Q: The target is a YhcH/YjgK/YiaL family protein from Lactobacillaceae: MMLYATIKNIKKYHLLESKLKMVTDFLDNNDLESIEPGSLKIDGDNFFVNVLRYETQDEDKRSWESHDKYLDVHVLLDGTEGLEVTNTSEMNRVEYNDVKDKATLTGDPNVKLTLKPGEMLVCYPDDGHKTGIQVTDTPSNLKKFVFKVKL

The starting minibinder is: DEALDEAAEIIAEYLGVDPYEYVEEVAEGMVEYADEHPDISAEELAQYVVKNVAPKVAEETGGDGSVDKQDPEDIMMFYTAVRDAAEYLAEQ

In silico complex, binder last:
């Protein structure tokens, strides 16, 4: 059951999902623009963040995915990102990489979102998602954080 | 050699795998190029490795098995892993 919110408003949901406090504490206590791309372990495998810089692509070049063991929190800092979400019960699970905790899915979008700087999307294991989709006339350069919180 | 092993480990850690033939051969090519070009920056080395070394090793070994080459997020994570390994080598 996904959550779409601004960074400023996500704290209203801490009672619903206490794991979001870990994410908001990190966002509040760090200079986000100073963090270079890469993977940063905040609390070992229990909580880490992938700091990403890449260009959006056409929808048909992006893949559907879900994660079985982690809450997946997408936070956009710069750019414009298309995202799509469909419940995994409506999708075909093609393969699973247990090292990355990444399931590859096929199916059709039910929800389409345009994520903007200062916004975020929280994906649970049953939220199949496709990200990095071009929605502008030309590719958008994304600056984003993808937090992984172990469930 | 210790530098090679550590460079391979840095790359493998980002990819979430134990070092495999692919990762070790990519690290080997990176170290060899860095030795031949002692003034190269970590950024230049990482760009060279991702563009020239990794694709050749992938063809020779059948790929890394863990990087989706059509997913720019996976490609970016691979680039950052290689860049961090290159920065490690520059500090040695």
């Amino acid at each position: 059951m996904m959550l779409y919110a601004t960074i400023k408003n996500i704290k209203k949901y801490h009672l619903l999902e206490s794991k979001l406090k870990m994410v908001t504490d990190f966002l509040d206590n760090n200079d986000l623009e100073s963090i270079e791309p890469g993977s940063l372990k905040i609390d070992g495998d229990n909580f880490f963040v992938n700091v990403l810089r890449y260009e959006t692509q056409d929808e048909d070049k992006r893949s559907w995915e879900s994660h079985d063991k982690y809450l997946d929190v997408h936070v956009l800092l710069d750019g414009t990102e298309g995202l799509e979400v469909t419940n995994t019960s409506e999708m075909n699970r093609v393969e699973y990489n247990d090292v990355k905790d990444k399931a590859t899915l096929t199916g059709d979008p039910n929800v389409k979102l345009t994520l903007k700087p200062g916004e975020m999307l929280v994906c649970y294991p049953d939220d199949g998602h496709k990200t990095g989709i071009q929605v502008t006339d030309t590719p958008s350069n994304l600056k984003k954080f993808v937090f992984k919180v172990k469930l | 050699d210790e530098a090679l092993d550590e460079a391979a480990e840095i790359i493998a850690e980002y990819l979430g795998v134990d070092p495999y033939e692919y990762v070790e051969e990519v690290a080997e090519g990176m170290v060899e190029y860095a030795d031949e070009h002692p003034d190269i920056s970590a950024e230049e080395l990482a760009q060279y490795v991702v563009k020239n070394v990794a694709p050749k090793v992938a063809e020779e070994t059948g790929g890394d098995g863990s990087v989706d080459k059509q997913d720019p997020e996976d490609i970016m994570m691979f680039y950052t892993a290689v860049r961090d390994a290159a920065e490690y080598l520059a500090e040695q």

Where do they meet?

A: All structures and binding outcomes here are computed, not measured. The binder's helix 4 lies against the target's strand residues N50, L52 and Y54 and its loop residue P37. That helix and the loop before it also reach two target lysines, K100 and K102.

Q: The first candidate is Q70N/D74E. In the binder's loop, Q70 grazes target Q57, while D74 in helix 4 forms a salt bridge with target K102. What would you expect this to do to binding?

A: Probably strengthen it, and this becomes the baseline. N70 makes a backbone hydrogen bond with target R62, and E74 rests against target K100 while bridging to both lysines. Glutamate's extra carbon plausibly supplies the reach, though either mutation could be responsible.

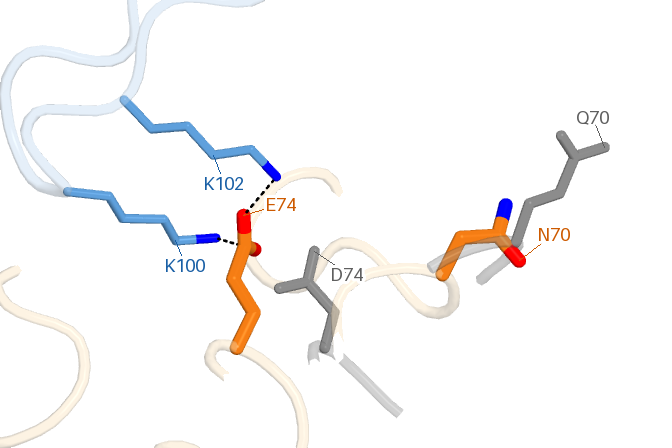
Q70N/D74E beside target K100 and K102, with old side chains gray, new ones orange and target residues blue. The close-ups each come from a single predicted structure, whose polar contacts are dashed; the description keeps to bonds found in a majority of the models.

Q: Loop residue K69 has no lasting target contact, and M76 in helix 4 rests on target P37, G38 and L52. What happens to binding with K69E/M76V?

A: It is predicted to improve, so both mutations carry forward. E69 still has no steady partner, while V76 sits on target G38, N50 and L52. Binder Y14, V17 and P72 gain contacts with target K41, V99 and L52, respectively. The compact valine may let the binder settle closer, but the charge reversal could contribute too.

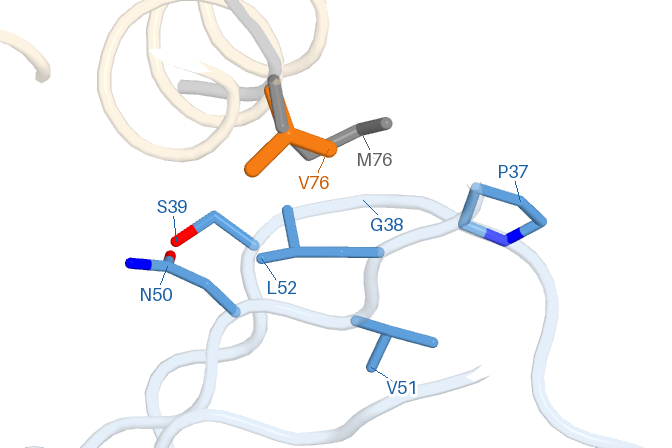
M76V among target P37, G38, S39, N50, V51 and L52.

Q: In helix 4, E73 hydrogen-bonds to target N50, lies against L52 and V146, and pairs with K148. Binder Y79 only brushes target P37. Would E73K/Y79F make a stronger or weaker binder?

A: Far weaker in the prediction, with no reliable bound arrangement. Although the target's acidic E65 and D72 are nearby, lysine at 73 would replace attraction to target K148 with repulsion, which may be the main cost.

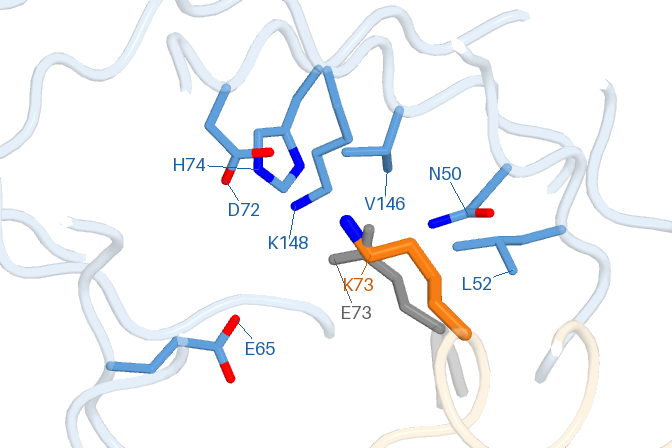
E73K laid onto the baseline pose, near target N50, L52, E65, D72 and K148.

Q: In the loop, S66 makes a backbone hydrogen bond to target K100, and D71 pairs with target K102 close to the target's like-charged E65. Does S66Y/D71Y show enhanced affinity over the baseline?

A: No, predicted affinity is diminished. Y66 leans on target K100, while Y71 touches target K102 and hydrogen-bonds to S63. Binder N70 gains a hydrogen bond to target Q57, but binder M77 leaves target F48. Binder positions 68 and 71 both lose their salt bridges to K102, which the new contacts apparently cannot repay.

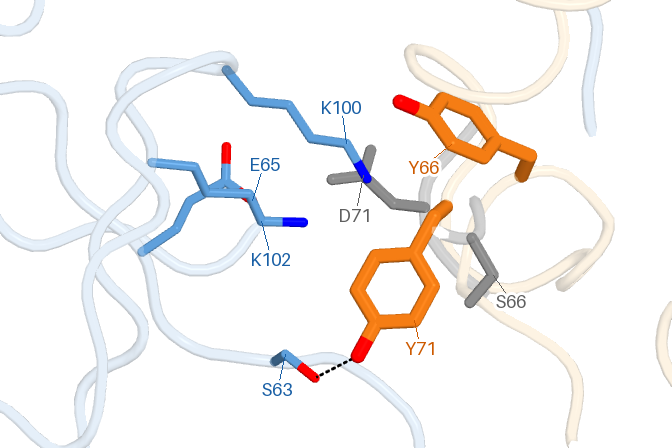
S66Y/D71Y with target S63, E65, K100 and K102.

Q: E73Y/M77L changes the glutamate paired with target K148, plus a helix 4 methionine lying on target S39, F48 and N50. What effect would you expect?

A: Probably much weaker binding, and no dependable pose emerges. A bulky, neutral tyrosine cannot form that salt bridge, and branched leucine may fit less well than flexible methionine.

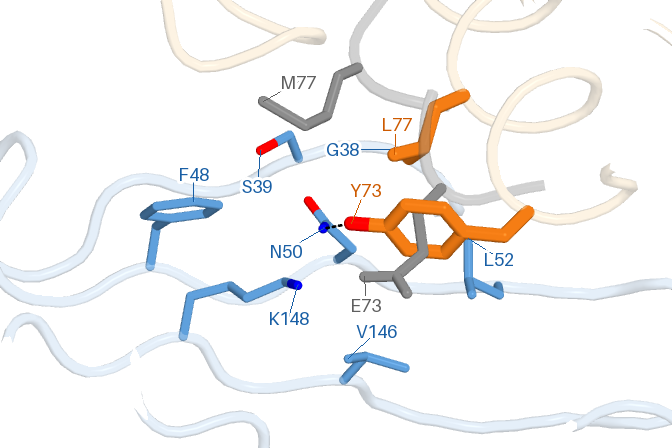
E73Y/M77L with target S39, F48, N50, L52, V146 and K148.

Q: Y14 in helix 1 hydrogen-bonds to target S39 and touches K41, while binder E74 bridges target K100 and K102. What happens if we go with Y14W/E74Y?

A: Modelled binding gets much weaker. W14 contacts target V99 instead, as does binder E13, while binder V17 loses it. Y74 still touches target K100, but both salt bridges go, along with binder S66's hydrogen bond. Aromatic packing seems a poor exchange for these polar links.

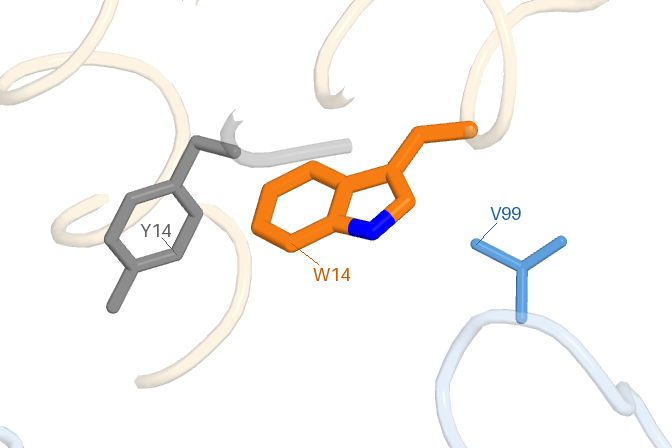
Y14W near target V99, with the old binder laid onto the new pose.

Q: E74W/V76N replaces that same bridging glutamate and the valine on target G38, N50 and L52. Would you call the result stronger or weaker?

A: Much weaker, as computed. W74 lies against target V99 and K100 without salt bridges. N76 hydrogen-bonds to the backbone of target G38, but binder P72 and E73 lose packing against target L52 and N50, respectively. Lost charge pairing and a looser helix could both matter.

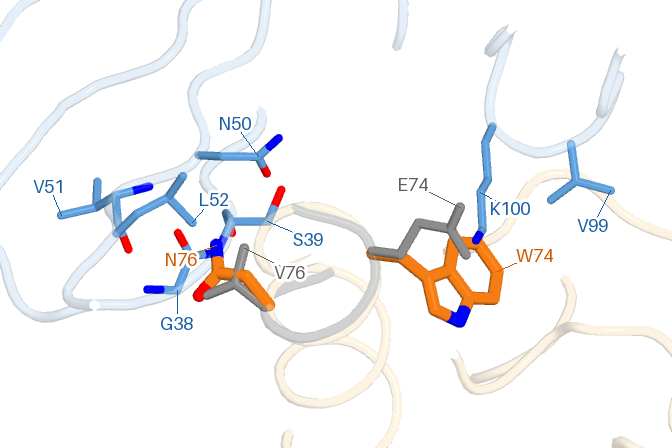
E74W/V76N with target G38, N50, L52, V99 and K100.

Q: Loop residue D68 pairs with target K102, and P72 in helix 4 sits on target L52 and Y54. Does D68R/P72I enhance affinity?

A: No, it is predicted to fall sharply. R68 pairs with target E95 instead, and I72 keeps proline's partners. Binder S66 and N70 both lose their backbone hydrogen bonds, suggesting that the charge reversal, the loss of rigid proline, or both disturb the loop.

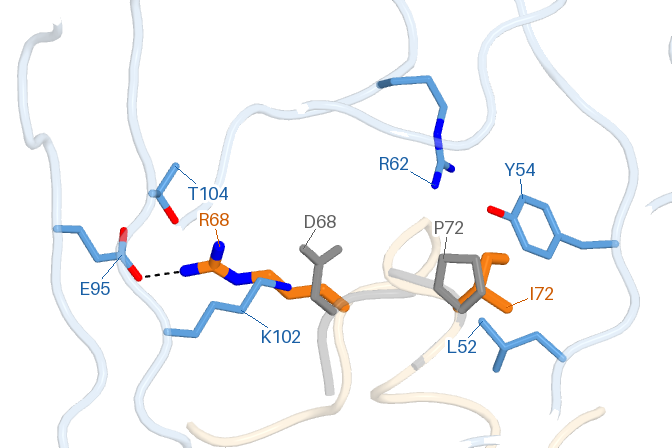
D68R/P72I with target L52, Y54, R62, E95 and K102.

Q: D71E/E73D keeps both charges, at positions that pair with target K102 and K148, respectively. What should that do to binding, if anything?

A: Probably weaken it. E71 turns to target R62. D73 pairs with target K102, giving up N50, L52, V146 and K148, and binder D68 loses its salt bridge. Length seems to matter as well as charge, with aspartate likely too short to reach E73's partners.

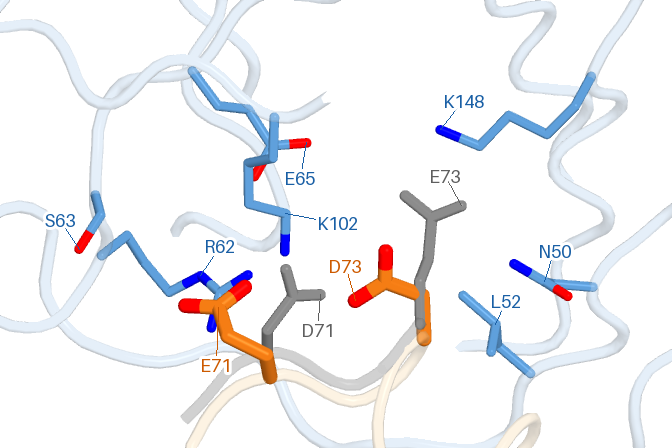
D71E/E73D with target N50, L52, R62, E65, K102 and K148.

Q: And what happens if those same two lysine-pairing acids change by D71E/E73N?

A: Predicted binding drops steeply, with no trustworthy pose. This differs from the previous candidate only in having an amide in place of an acid at 73, so negative charge there appears valuable even on a short side chain.

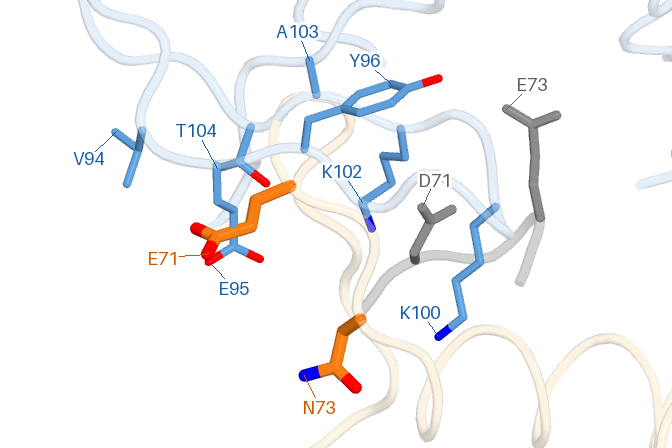
D71E/E73N laid onto the baseline pose, with target E95, Y96, K100 and K102.

Q: T80 in helix 4 touches target S39 and hydrogen-bonds to its backbone, while binder E74 holds the two lysines. Would E74Q/T80E bind more strongly or more weakly?

A: Far more weakly, by prediction. Q74 hydrogen-bonds to target K100 but forms neither salt bridge. E80 touches S39 without the hydrogen bond, and binder Y14 loses target K41. Glutamine is about glutamate's size, which points to charge at 74, though the change at 80 may share the blame.

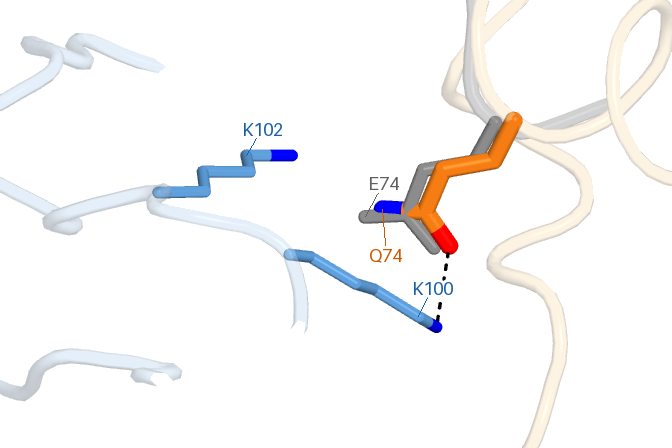
E74Q beside target K100 and K102.

Q: D68S/P72M replaces the aspartate paired with target K102 and the proline on target L52 and Y54. Is affinity enhanced over the baseline?

A: No, computed affinity is greatly diminished. S68 has no stable partner, while M72 keeps proline's contacts. Binder V17 and M77 lose target V99 and F48, respectively. Again, the missing salt bridge or proline's shape may be what counts.

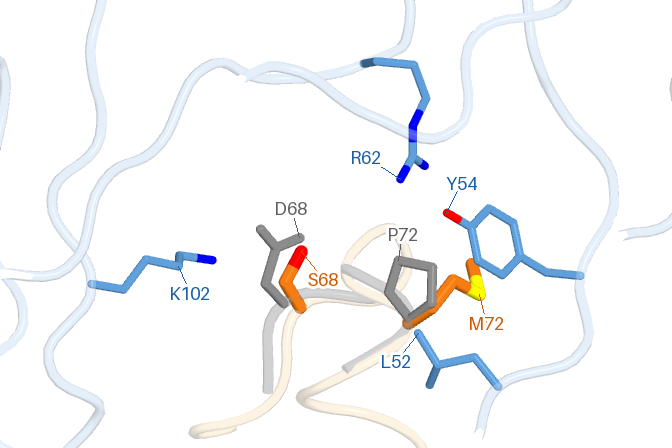
D68S/P72M with target L52, Y54, R62 and K102.

Q: In the loop, V67 hardly reaches target K100, and D71 pairs with target K102. What would you expect from V67L/D71I?

A: Probably a large loss of binding. There is no convincing pose to inspect, but a nonpolar isoleucine seems ill suited beside the target's charged E65 and K102, where tyrosine and glutamate at least find polar partners.

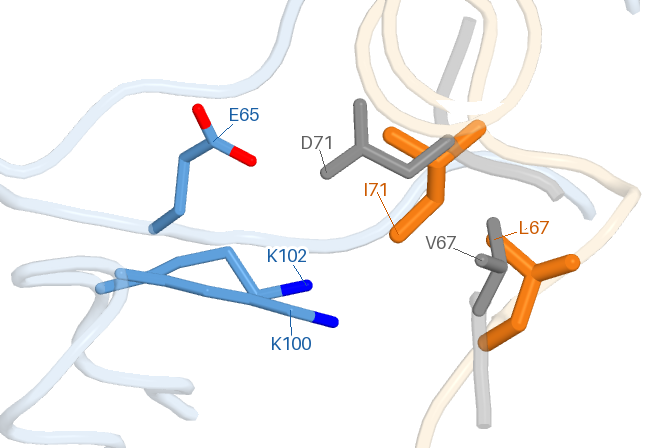
V67L/D71I with target E65, K100 and K102.

Q: A27 in helix 2 has no persistent target contact, and binder S66 bonds through its backbone to target K100. What happens with A27V/S66Y?

A: Binding is predicted to improve, making this the baseline. Y66 keeps the backbone bond and V27 makes no steady contact, while binder V17 and M77 lose target V99 and S39, respectively. These contacts don't explain the gain. The result does hint that D71Y is the costly half of S66Y/D71Y.

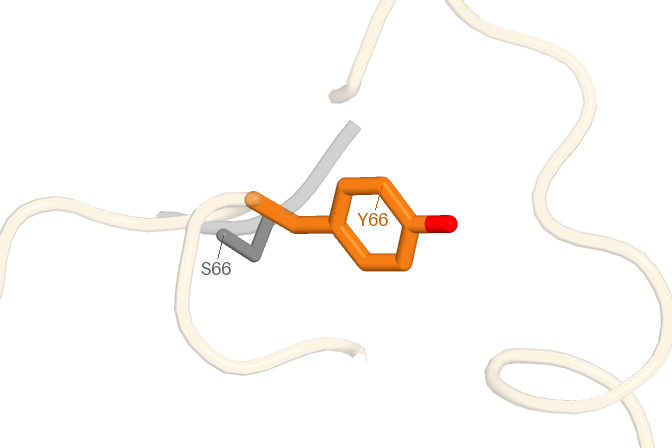
S66Y, with no target residue close enough to be drawn.

Q: E13 in helix 1 skims target V99, and binder D71 pairs with target K102. Would E13M/D71A be stronger or weaker?

A: Much weaker in the model, with no reliable placement. Alanine, like isoleucine, offers no polar group at 71, a plausible cause, although E13M cannot be excluded.

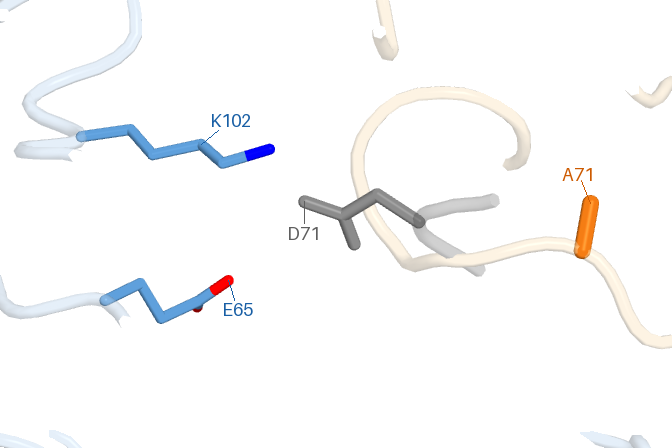
D71A laid onto the baseline pose, beside target E65 and K102.

Q: Which design comes out best overall?

A: The one carrying A27V/S66Y/K69E/Q70N/D74E/M76V, predicted to bind far better than the start, with a confidently modelled interface: DEALDEAAEIIAEYLGVDPYEYVEEVVEGMVEYADEHPDISAEELAQYVVKNVAPKVAEETGGDGYVDENDPEEIVMFYTAVRDAAEYLAEQ

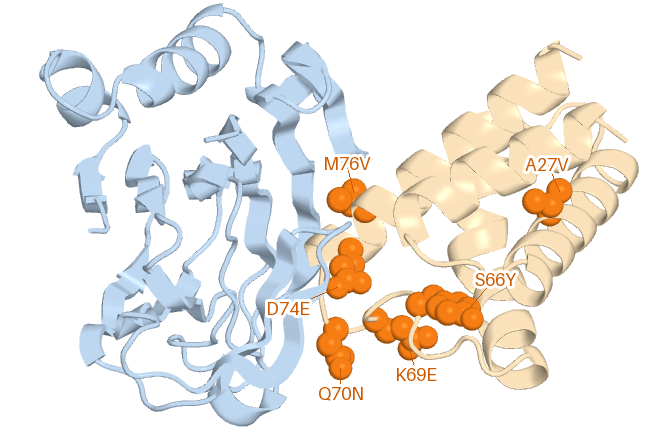
The final complex, with the target pale blue, the binder pale orange and side chains that differ from the start as orange spheres.

Q: So what does this target want from a binder?

A: The predictions favor acids placed to meet its lysines. Binder E73 reaches target K148 and N50, binder E74 spans target K100 and K102, and binder D68 and D71 also pair with K102. Glutamate's length appears useful at both 73 and 74.

Beside these, they favor nonpolar packing from helix 4: proline at 72 on target L52 and Y54, compact valine at 76 on target G38, N50 and L52, and methionine at 77 on target F48 and N50. Binder T80 hydrogen-bonds to target S39, and binder positions 66 and 70 add backbone bonds to target K100 and R62.

They disfavor neutralizing or reversing those four acids, or trading them for aromatic or aliphatic side chains. Because the mutations come in pairs, most single-position preferences remain inferences, and negative charge at 73 has the most direct support.